Student: A glutamine on one of the target's helices sits among several residues of the nanobody binder. The target is a stress-response A/B barrel domain-containing protein from Talaromyces sect. Islandici.

Target sequence: MPIYHIVLFKLKEGAASEDKLKELATQAKGLIGTVPGLISLEANKPLASTAAAAQGYNAGLVAVLENEEALAGYTEKANNPTATKWREELVTESLVYDLVA

Starting nanobody: QVQLQESGGGLVQAGGSLRLSCTASGRSFTIIEMGWFRQAPGKEREFVATVILLLGIEDYADSVKGRFTISRDNAKNTVYLQMNSLKPEDTAVYYCAARLAEDSGSYRGFRYWGQGTQVTVSS

In silico complex, binder last:
């Protein structure tokens, strides 16, 4: 069954412009064409109307993977040095929460 | 429109190395991924290597893993393919490919292609 890979981030204040954050989110969707078994990916800031409940998390993604093997492949590619540097520059905290559908 | 210009092909002995480059030009677009495909005479075009430009996410065909390395210089809109330990079966026309932000998420669905550069590996 599919896995909903959920990652929430607390981004450092002022570390990147809104345009840069949108560009990075767009690049992340390129993974759909690159990672076998990645069905869909969305990355964005919280919905404004419910953001007060987000406990300071101000960015997030949801990736839908076919199975655990696809999730492992996704994770390996996402942990490359360039992506790690972006996370170090932009992120103070992250929460990973995987659902089995 | 995006235009892709390859260079660096040529003749090399087995065991040798070549470095291909591909520069993208054009306006009003965002390239998210670039890479290399190849086609030998009488065969289907096959995937070689790609990179998602800002995130640095690389992918390689099994047949080249460990021998070929893709890299990029985003300031120059250029990607490189370092090809080491070349074998006669690596002989092909190598095509640069690019995928834009507005392209669908179809697996390895690249819209823009260069005209190709010949790589010939002699035994």
């Amino acid at each position: 069954m599919p896995i909903y890979h959920i990652v929430l981030f607390k981004l450092k204040e002022g570390a990147a412009s809104e345009d840069k954050l949108k560009e990075l989110a767009t690049q992340a969707k390129g993974l759909i064409g690159t990672v076998p078994g990645l069905i869909s990916l969305e990355a964005n800031k919280p919905l404004a109307s419910t953001a007060a409940a987000a406990q300071g998390y101000n960015a997030g993604l949801v990736a839908v993977l076919e199975n655990e093997e696809a999730l492992a492949g996704y994770t390996e590619k996402a942990n490359n040095p360039t992506a790690t540097k972006w996370r170090e520059e932009l992120v103070t905290e992250s929460l990973v929460y995987d659902l089995v559908a | 429109q995006v235009q892709l210009q390859e260079s660096g092909g040529g003749l090399v002995q087995a065991g040798g190395s070549l470095r291909l480059s591909c520069t993208a030009s054009g306006r009003s677009f965002t390239i998210i991924e670039m890479g290399w495909f190849r086609q030998a005479p009488g065969k289907e075009r096959e995937f070689v290597a790609t990179v998602i430009l800002l995130l640095g996410i690389e992918d390689y065909a099994d047949s080249v893993k460990g021998r070929f390395t893709i890299s990029r210089d985003n300031a120059k809109n250029t990607v490189y393919l370092q090809m080491n330990s070349l074998k006669p079966e690596d002989t092909a026309v190598y095509y640069c490919a690019a995928r834009l932000a507005e392209d669908s998420g179809s697996y390895r669905g690249f819209r823009y292609w260069g005209q190709g550069t010949q790589v010939t590996v002699s035994s």

How do they meet?

Tutor: That glutamine is Q27, numbering sequentially along each chain. The binder's CDR2 loop lies against its helix and reaches the target's K77, N80 and W86, while CDR1 and CDR3 meet the stretch from Q27 to T34. All structures and binding effects here are computed, so however plausible, they remain unmeasured.

Student: The first step is L53F/L55K in the binder's CDR2. L53 makes a backbone hydrogen bond to the target's Q27, while L55 rests against Q27 and A28 and has backbone bonds to N80 and A83. What happens?

Tutor: By the model, this variant is much less likely to bind, and it has no reliable placement. Burying a charged lysine may be costly, though the phenylalanine could also contribute.

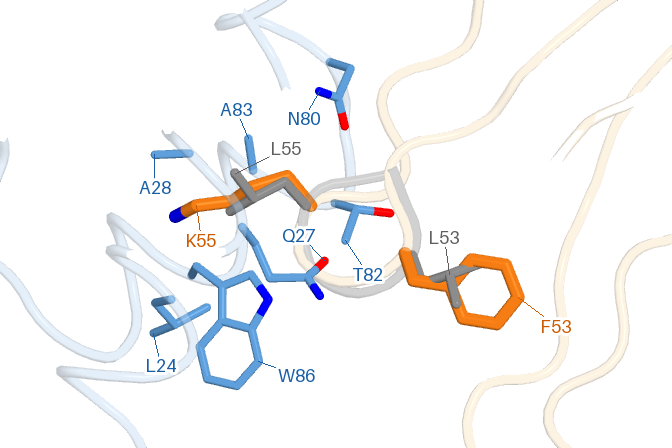
L53F/L55K is laid onto the earlier pose near the target's Q27, A28 and N80, with old side chains gray, new ones orange and target residues blue. Each close-up shows one of several predicted models, with close polar atoms joined by dashes; the text follows the consensus of the predictions, so the two can differ.

Student: What about T30Q in CDR1, where the threonine only grazes the target's E23?

Tutor: It is about as likely to bind as before, by the model. The glutamine finds no lasting partner, suggesting this position is peripheral. The starting design stays the current lead.

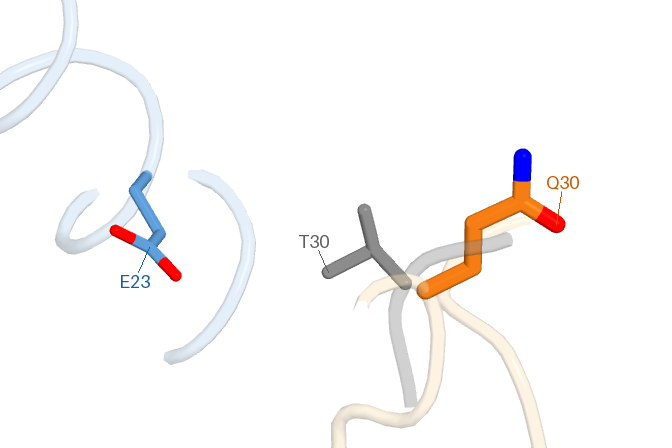
T30Q is shown beside the target's E23.

Student: And I32V/G56A? The binder's I32 in CDR1 leans on Q27, and G56 in CDR2 skims N80 and T82.

Tutor: The model makes that pair far less likely to bind. V32 touches Q27 and G30, and A56 meets T82, but L54 loses its backbone bond to W86, and L55 its contacts with A28 and A83. Adding a methyl at 56 may distort the loop, although neither replacement is isolated.

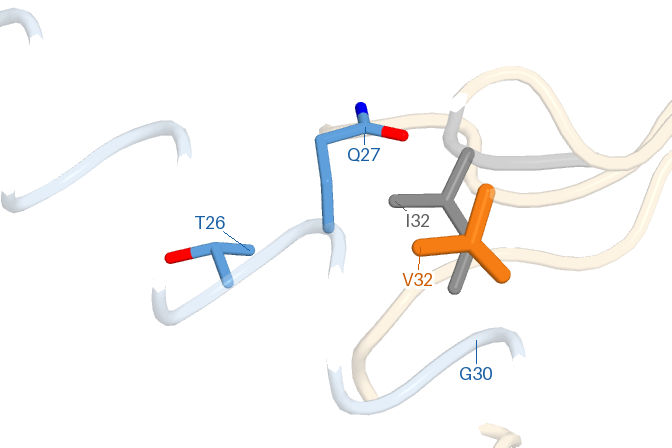
I32V is shown with the target's T26, Q27 and G30.

Student: I57V shortens a CDR2 side chain lying against the target's L31 and K77. How does it fare?

Tutor: It is more likely to bind, by the model, and becomes the current lead. Valine keeps both contacts, and the binder's R99 now rests against G30. The smaller side chain may let the surfaces settle together.

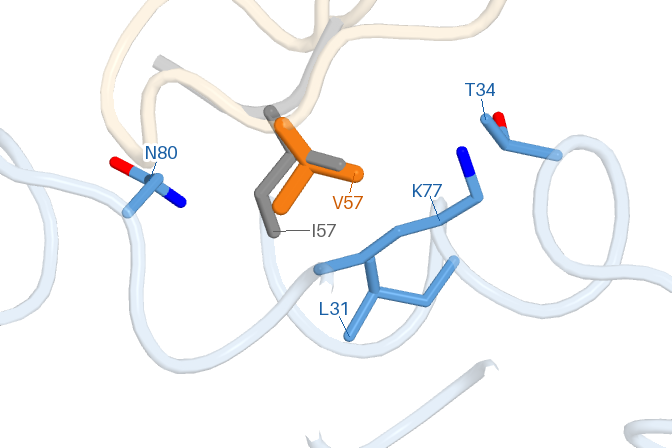
I57V is shown among the target's L31, T34, K77 and N80.

Student: In CDR3, R99 also hydrogen-bonds to the target's T34 and the backbone of G30. What does R99L do?

Tutor: The predicted chance of binding hardly moves, so the current lead stays. Leucine makes no persistent contact; the binder's I32 gains T26 and L54 loses L24. Perhaps the arginine's bonds add little over those it could make with water.

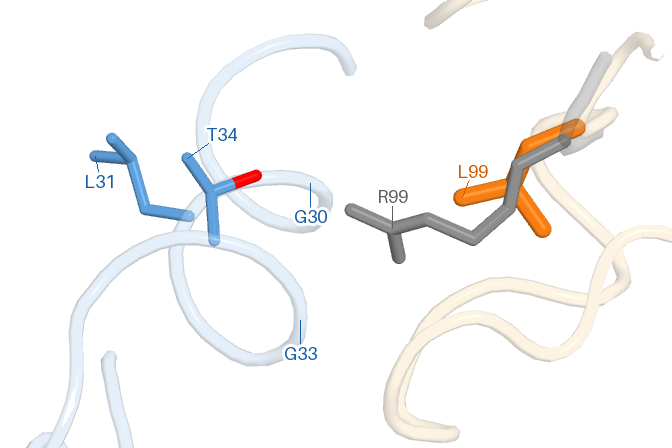
R99L is shown near the target's G30 and T34.

Student: Next is L53N/D59H in CDR2. L53 has its backbone bond to Q27, and D59 forms a salt bridge with the target's K77.

Tutor: Binding becomes much less likely in the model. N53 keeps the backbone bond, but H59 lies against T34 without the salt bridge, and the binder's E33 loses its hydrogen bond to T34. The missing charge pair is a plausible cause, though not isolated.

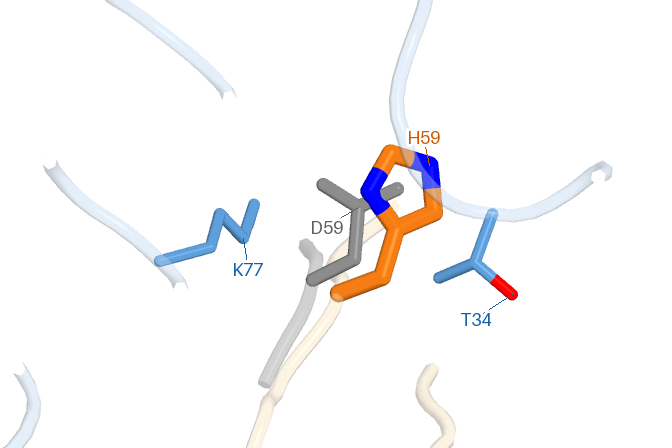
D59H is shown with the target's T34 and K77.

Student: What of L55Q alone? That leucine sits against Q27 and A28, with a backbone bond to N80.

Tutor: This one is far less likely to bind, and the model cannot place it with confidence. Glutamine is similar in size but polar, so the spot appears to need a hydrophobic side chain.

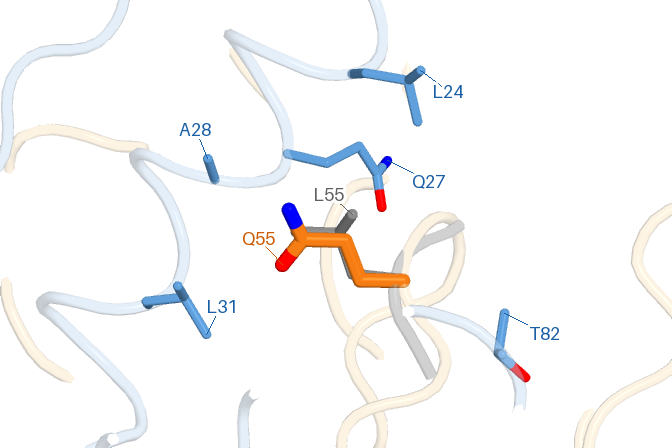
L55Q is laid onto the earlier pose near the target's Q27, A28 and L31.

Student: How about V57I/E58A in CDR2? V57 contacts L31 and K77, and E58 bonds to K77 through its backbone.

Tutor: The model rates it much less likely to bind. A58 keeps that bond, and I57 touches L31 and N80, but backbone bonds from L53, L54 and L55 to Q27, W86 and N80 disappear. The loop seems to shift. Restoring isoleucine undoes an earlier gain, and the alanine may add to the cost.

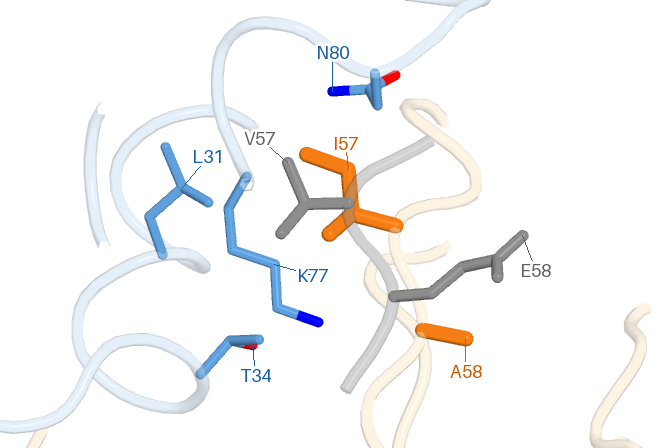
V57I/E58A is shown with the target's L31, K77 and N80.

Student: G56F/V57I replaces the glycine near N80 and T82 along with the valine against L31 and K77. The result?

Tutor: Far less likely to bind, by the model, with no dependable pose. A phenyl ring may not fit where the loop had only glycine, though the isoleucine may share responsibility.

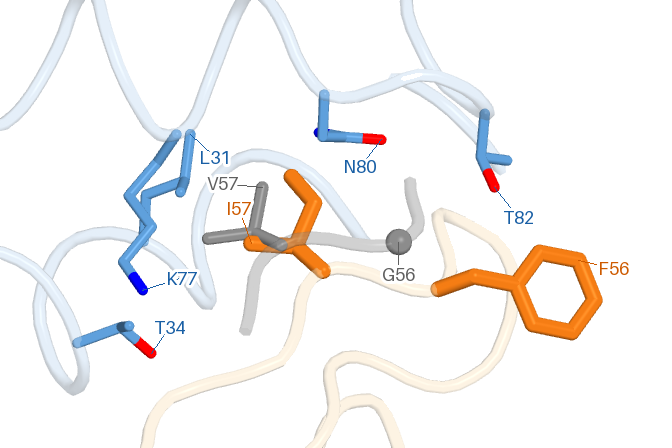
G56F/V57I is shown near the target's L31, K77, N80 and T82.

Student: Back in CDR1, the binder's I32 leans on Q27. What does I32Y bring?

Tutor: A design much less likely to bind, according to the model. Tyrosine reaches Q27 and G30, and L54 gains side-chain contact with W86, but L53 loses its backbone bond to Q27. The ring probably displaces CDR2 from the helix.

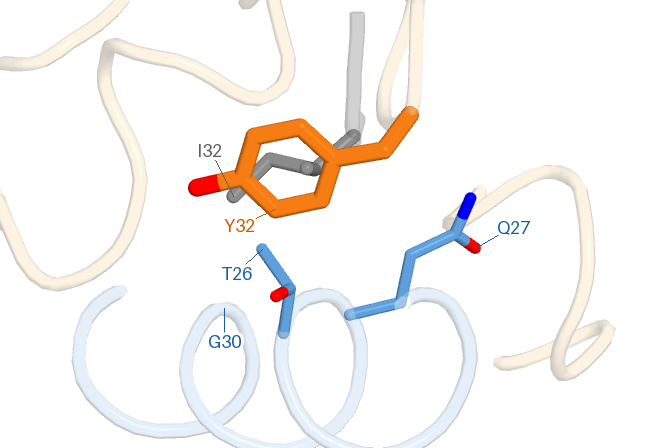
I32Y is shown beside the target's T26, Q27 and G30.

Student: And I32V/E33N? Besides that isoleucine on Q27, it changes the CDR1 glutamate that hydrogen-bonds to the target's T34.

Tutor: The model finds it more likely to bind, so both replacements enter the current lead. V32 still touches Q27 and N33 still bonds to T34, while the binder's Y107 loosens from G33. The contacts don't explain the gain, though a neutral amide may be easier to bury than a carboxylate. Valine's acceptance here casts more suspicion on G56A in the earlier pair.

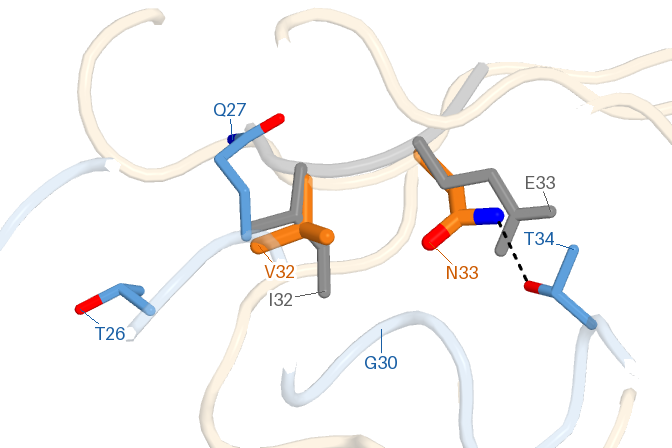
I32V/E33N is shown with the target's Q27, G30 and T34.

Student: Now I52V/S104V. I52 in CDR2 covers Q27, G30, L31 and T34, while S104 in CDR3 just brushes the target's K29 and I32.

Tutor: Together they are more likely to bind, by the model, and are carried into the current lead. V52 keeps the same partners, V104 settles against K29 and the target's I32, and the binder's V32 gains G30. A closer fit or added hydrophobic contact could each be responsible.

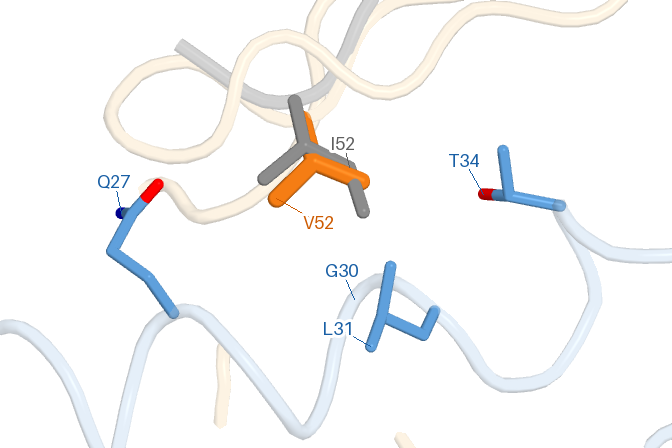
I52V is shown against the target's Q27, G30, L31 and T34.

Student: What about L55V/A101I? L55 now contacts Q27, A28 and L31, and A101 in CDR3 lightly touches T26 and K29.

Tutor: The predicted likelihood of binding drops sharply. I101 meets T26, but V55 retains only its backbone bond to N80, and V52 and L53 lose their contacts with Q27. Valine may be too short to fill leucine's place, although I101 could also interfere.

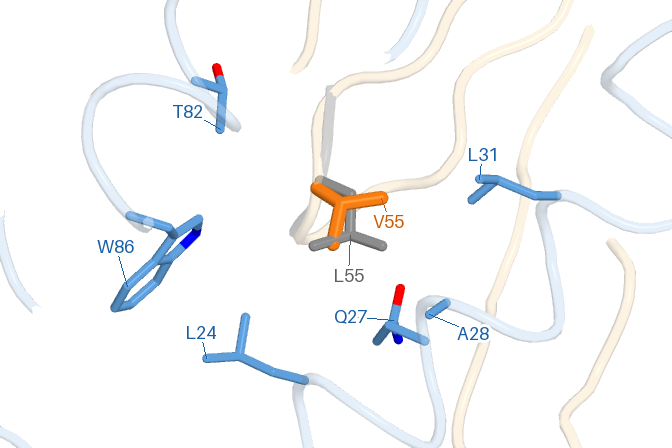
L55V is shown near the target's Q27, A28 and L31.

Student: With D59Q/R99Y, what follows? D59 touches T34 and pairs with K77, and R99 now bonds to the backbone of the target's I32.

Tutor: The variant is much less likely to bind, by the model, and its placement is uncertain. Since leucine was tolerated at 99, the lost negative charge at 59 is the stronger suspect, but tyrosine's bulk may matter too.

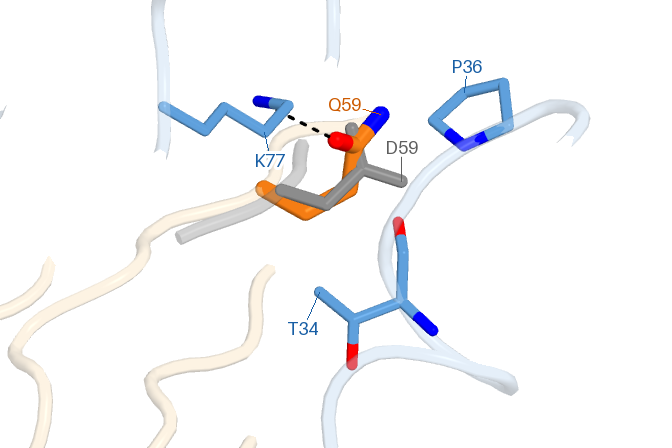
D59Q is shown with the target's T34, P36 and K77.

Student: Then V52G/L53F? V52 spans Q27, G30, L31 and T34, and L53 bonds to Q27 by its backbone.

Tutor: The model gives no trustworthy pose and judges it far less likely to bind. Glycine probably leaves a cavity and loosens the loop. Phenylalanine appears at 53 only in pairs, so its own effect is unknown.

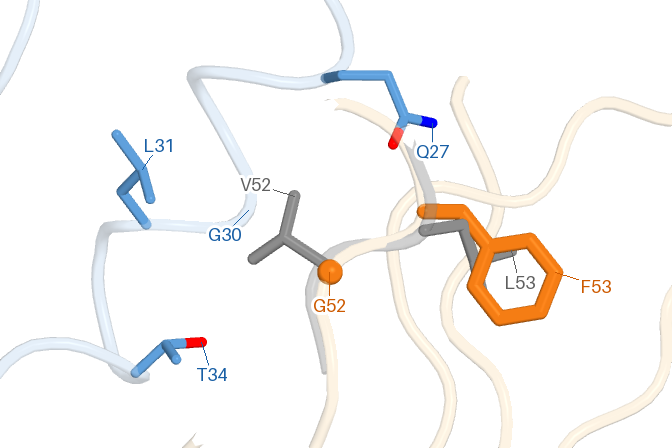
V52G/L53F is laid onto the earlier pose near the target's Q27, G30, L31 and T34.

Student: L55V/V104Y changes the leucine against Q27, A28 and L31, and the valine against the target's K29 and I32. How does that go?

Tutor: It comes out much less likely to bind in the model. V55 again keeps only the N80 bond, Y104 touches K29 alone, and V32 slips off T26 and G30. The repeated pattern suggests position 55 needs leucine's reach, though tyrosine may contribute.

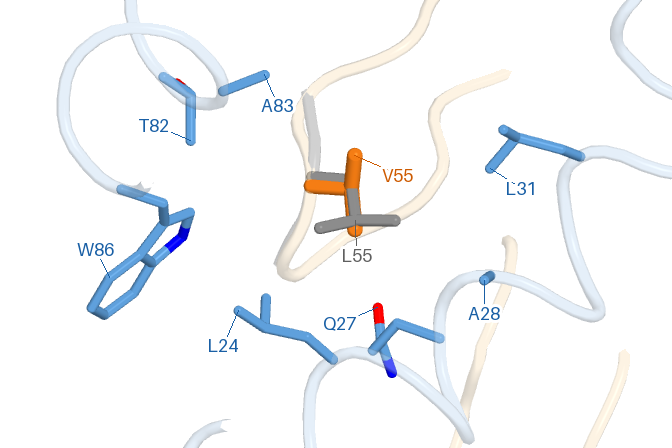
L55V is shown among the target's L24, Q27, A28, L31 and W86.

Student: And N33L/Y107R? N33 rests on G30 and bonds to T34, while Y107 in CDR3 skims the target's G33.

Tutor: By the model it is less likely to bind. L33 loses the hydrogen bond, R107 only grazes the target's I32, L38 and I39, and both V32 and V52 leave G30. Leucine cannot pair with T34's hydroxyl, which may account for part of the loss.

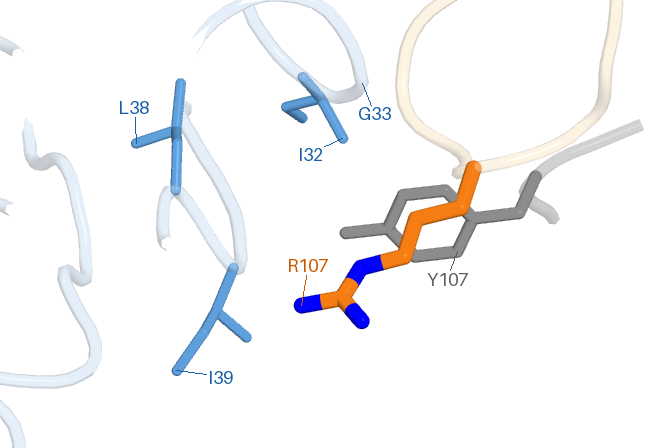
Y107R is shown near the target's I32, G33, L38 and I39.

Student: What about G56Q/D59Y, replacing the glycine near N80 and T82 and the aspartate paired with K77?

Tutor: Binding is far less likely, by the model. Q56 hydrogen-bonds to T82 and Y59 meets P36, but the salt bridge is gone, as is L54's backbone bond to W86. The new contacts apparently cannot make up for those losses.

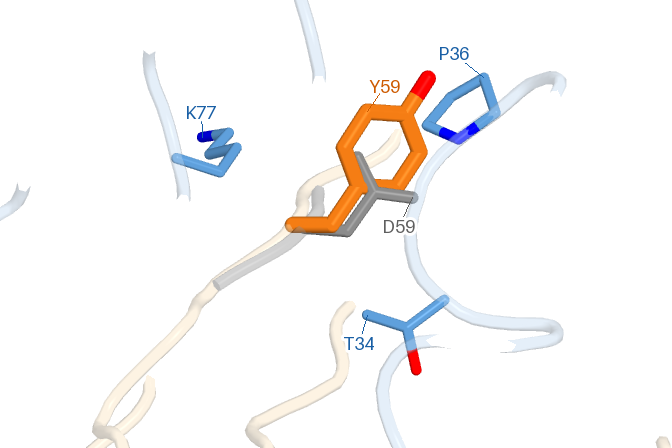
D59Y is shown with the target's T34, P36 and K77.

Student: Which design is best overall?

Tutor: The current lead, carrying I32V/E33N/I52V/I57V/S104V. It is far more likely to bind than the start, by the model, and its interface is predicted with confidence.

Final nanobody: QVQLQESGGGLVQAGGSLRLSCTASGRSFTIVNMGWFRQAPGKEREFVATVVLLLGVEDYADSVKGRFTISRDNAKNTVYLQMNSLKPEDTAVYYCAARLAEDVGSYRGFRYWGQGTQVTVSS

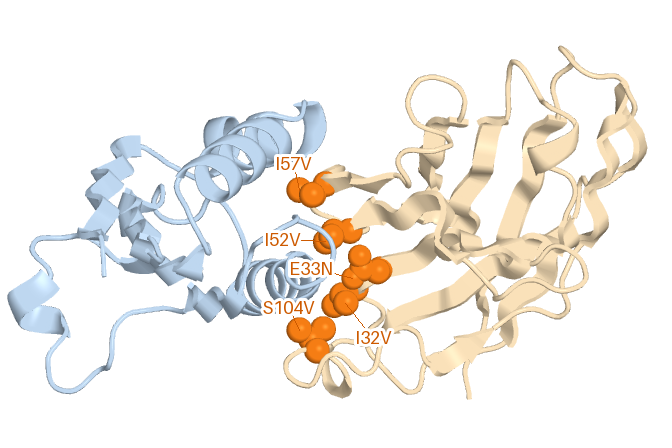
The final complex is shown with the target pale blue, the binder pale orange and side chains that differ from the start as orange spheres.

Student: So what does this target want from a binder?

Tutor: The predictions favor a close-fitting CDR2, with backbone bonds from positions 53 to 55 to the target's Q27, W86 and N80. L54 lies against E23, L24 and Q27, and position 55 suits leucine, nestled against Q27, A28 and L31. Compact valines at binder positions 32, 52 and 57 cover the surface around Q27, G30 and L31, and another at 104 meets the target's K29 and I32. Of these, only the gain at 57 is isolated.

They also favor a hydrogen-bonding residue such as asparagine at binder position 33 for T34, aspartate at 59 for K77, and glycine at 56, though that evidence comes from paired replacements. Positions 30 and 99 tolerate some change. The predictions argue against polar or shorter side chains at 55, a large ring at 32, stripping the side chain from 52, adding one at 56 and removing the negative charge at 59.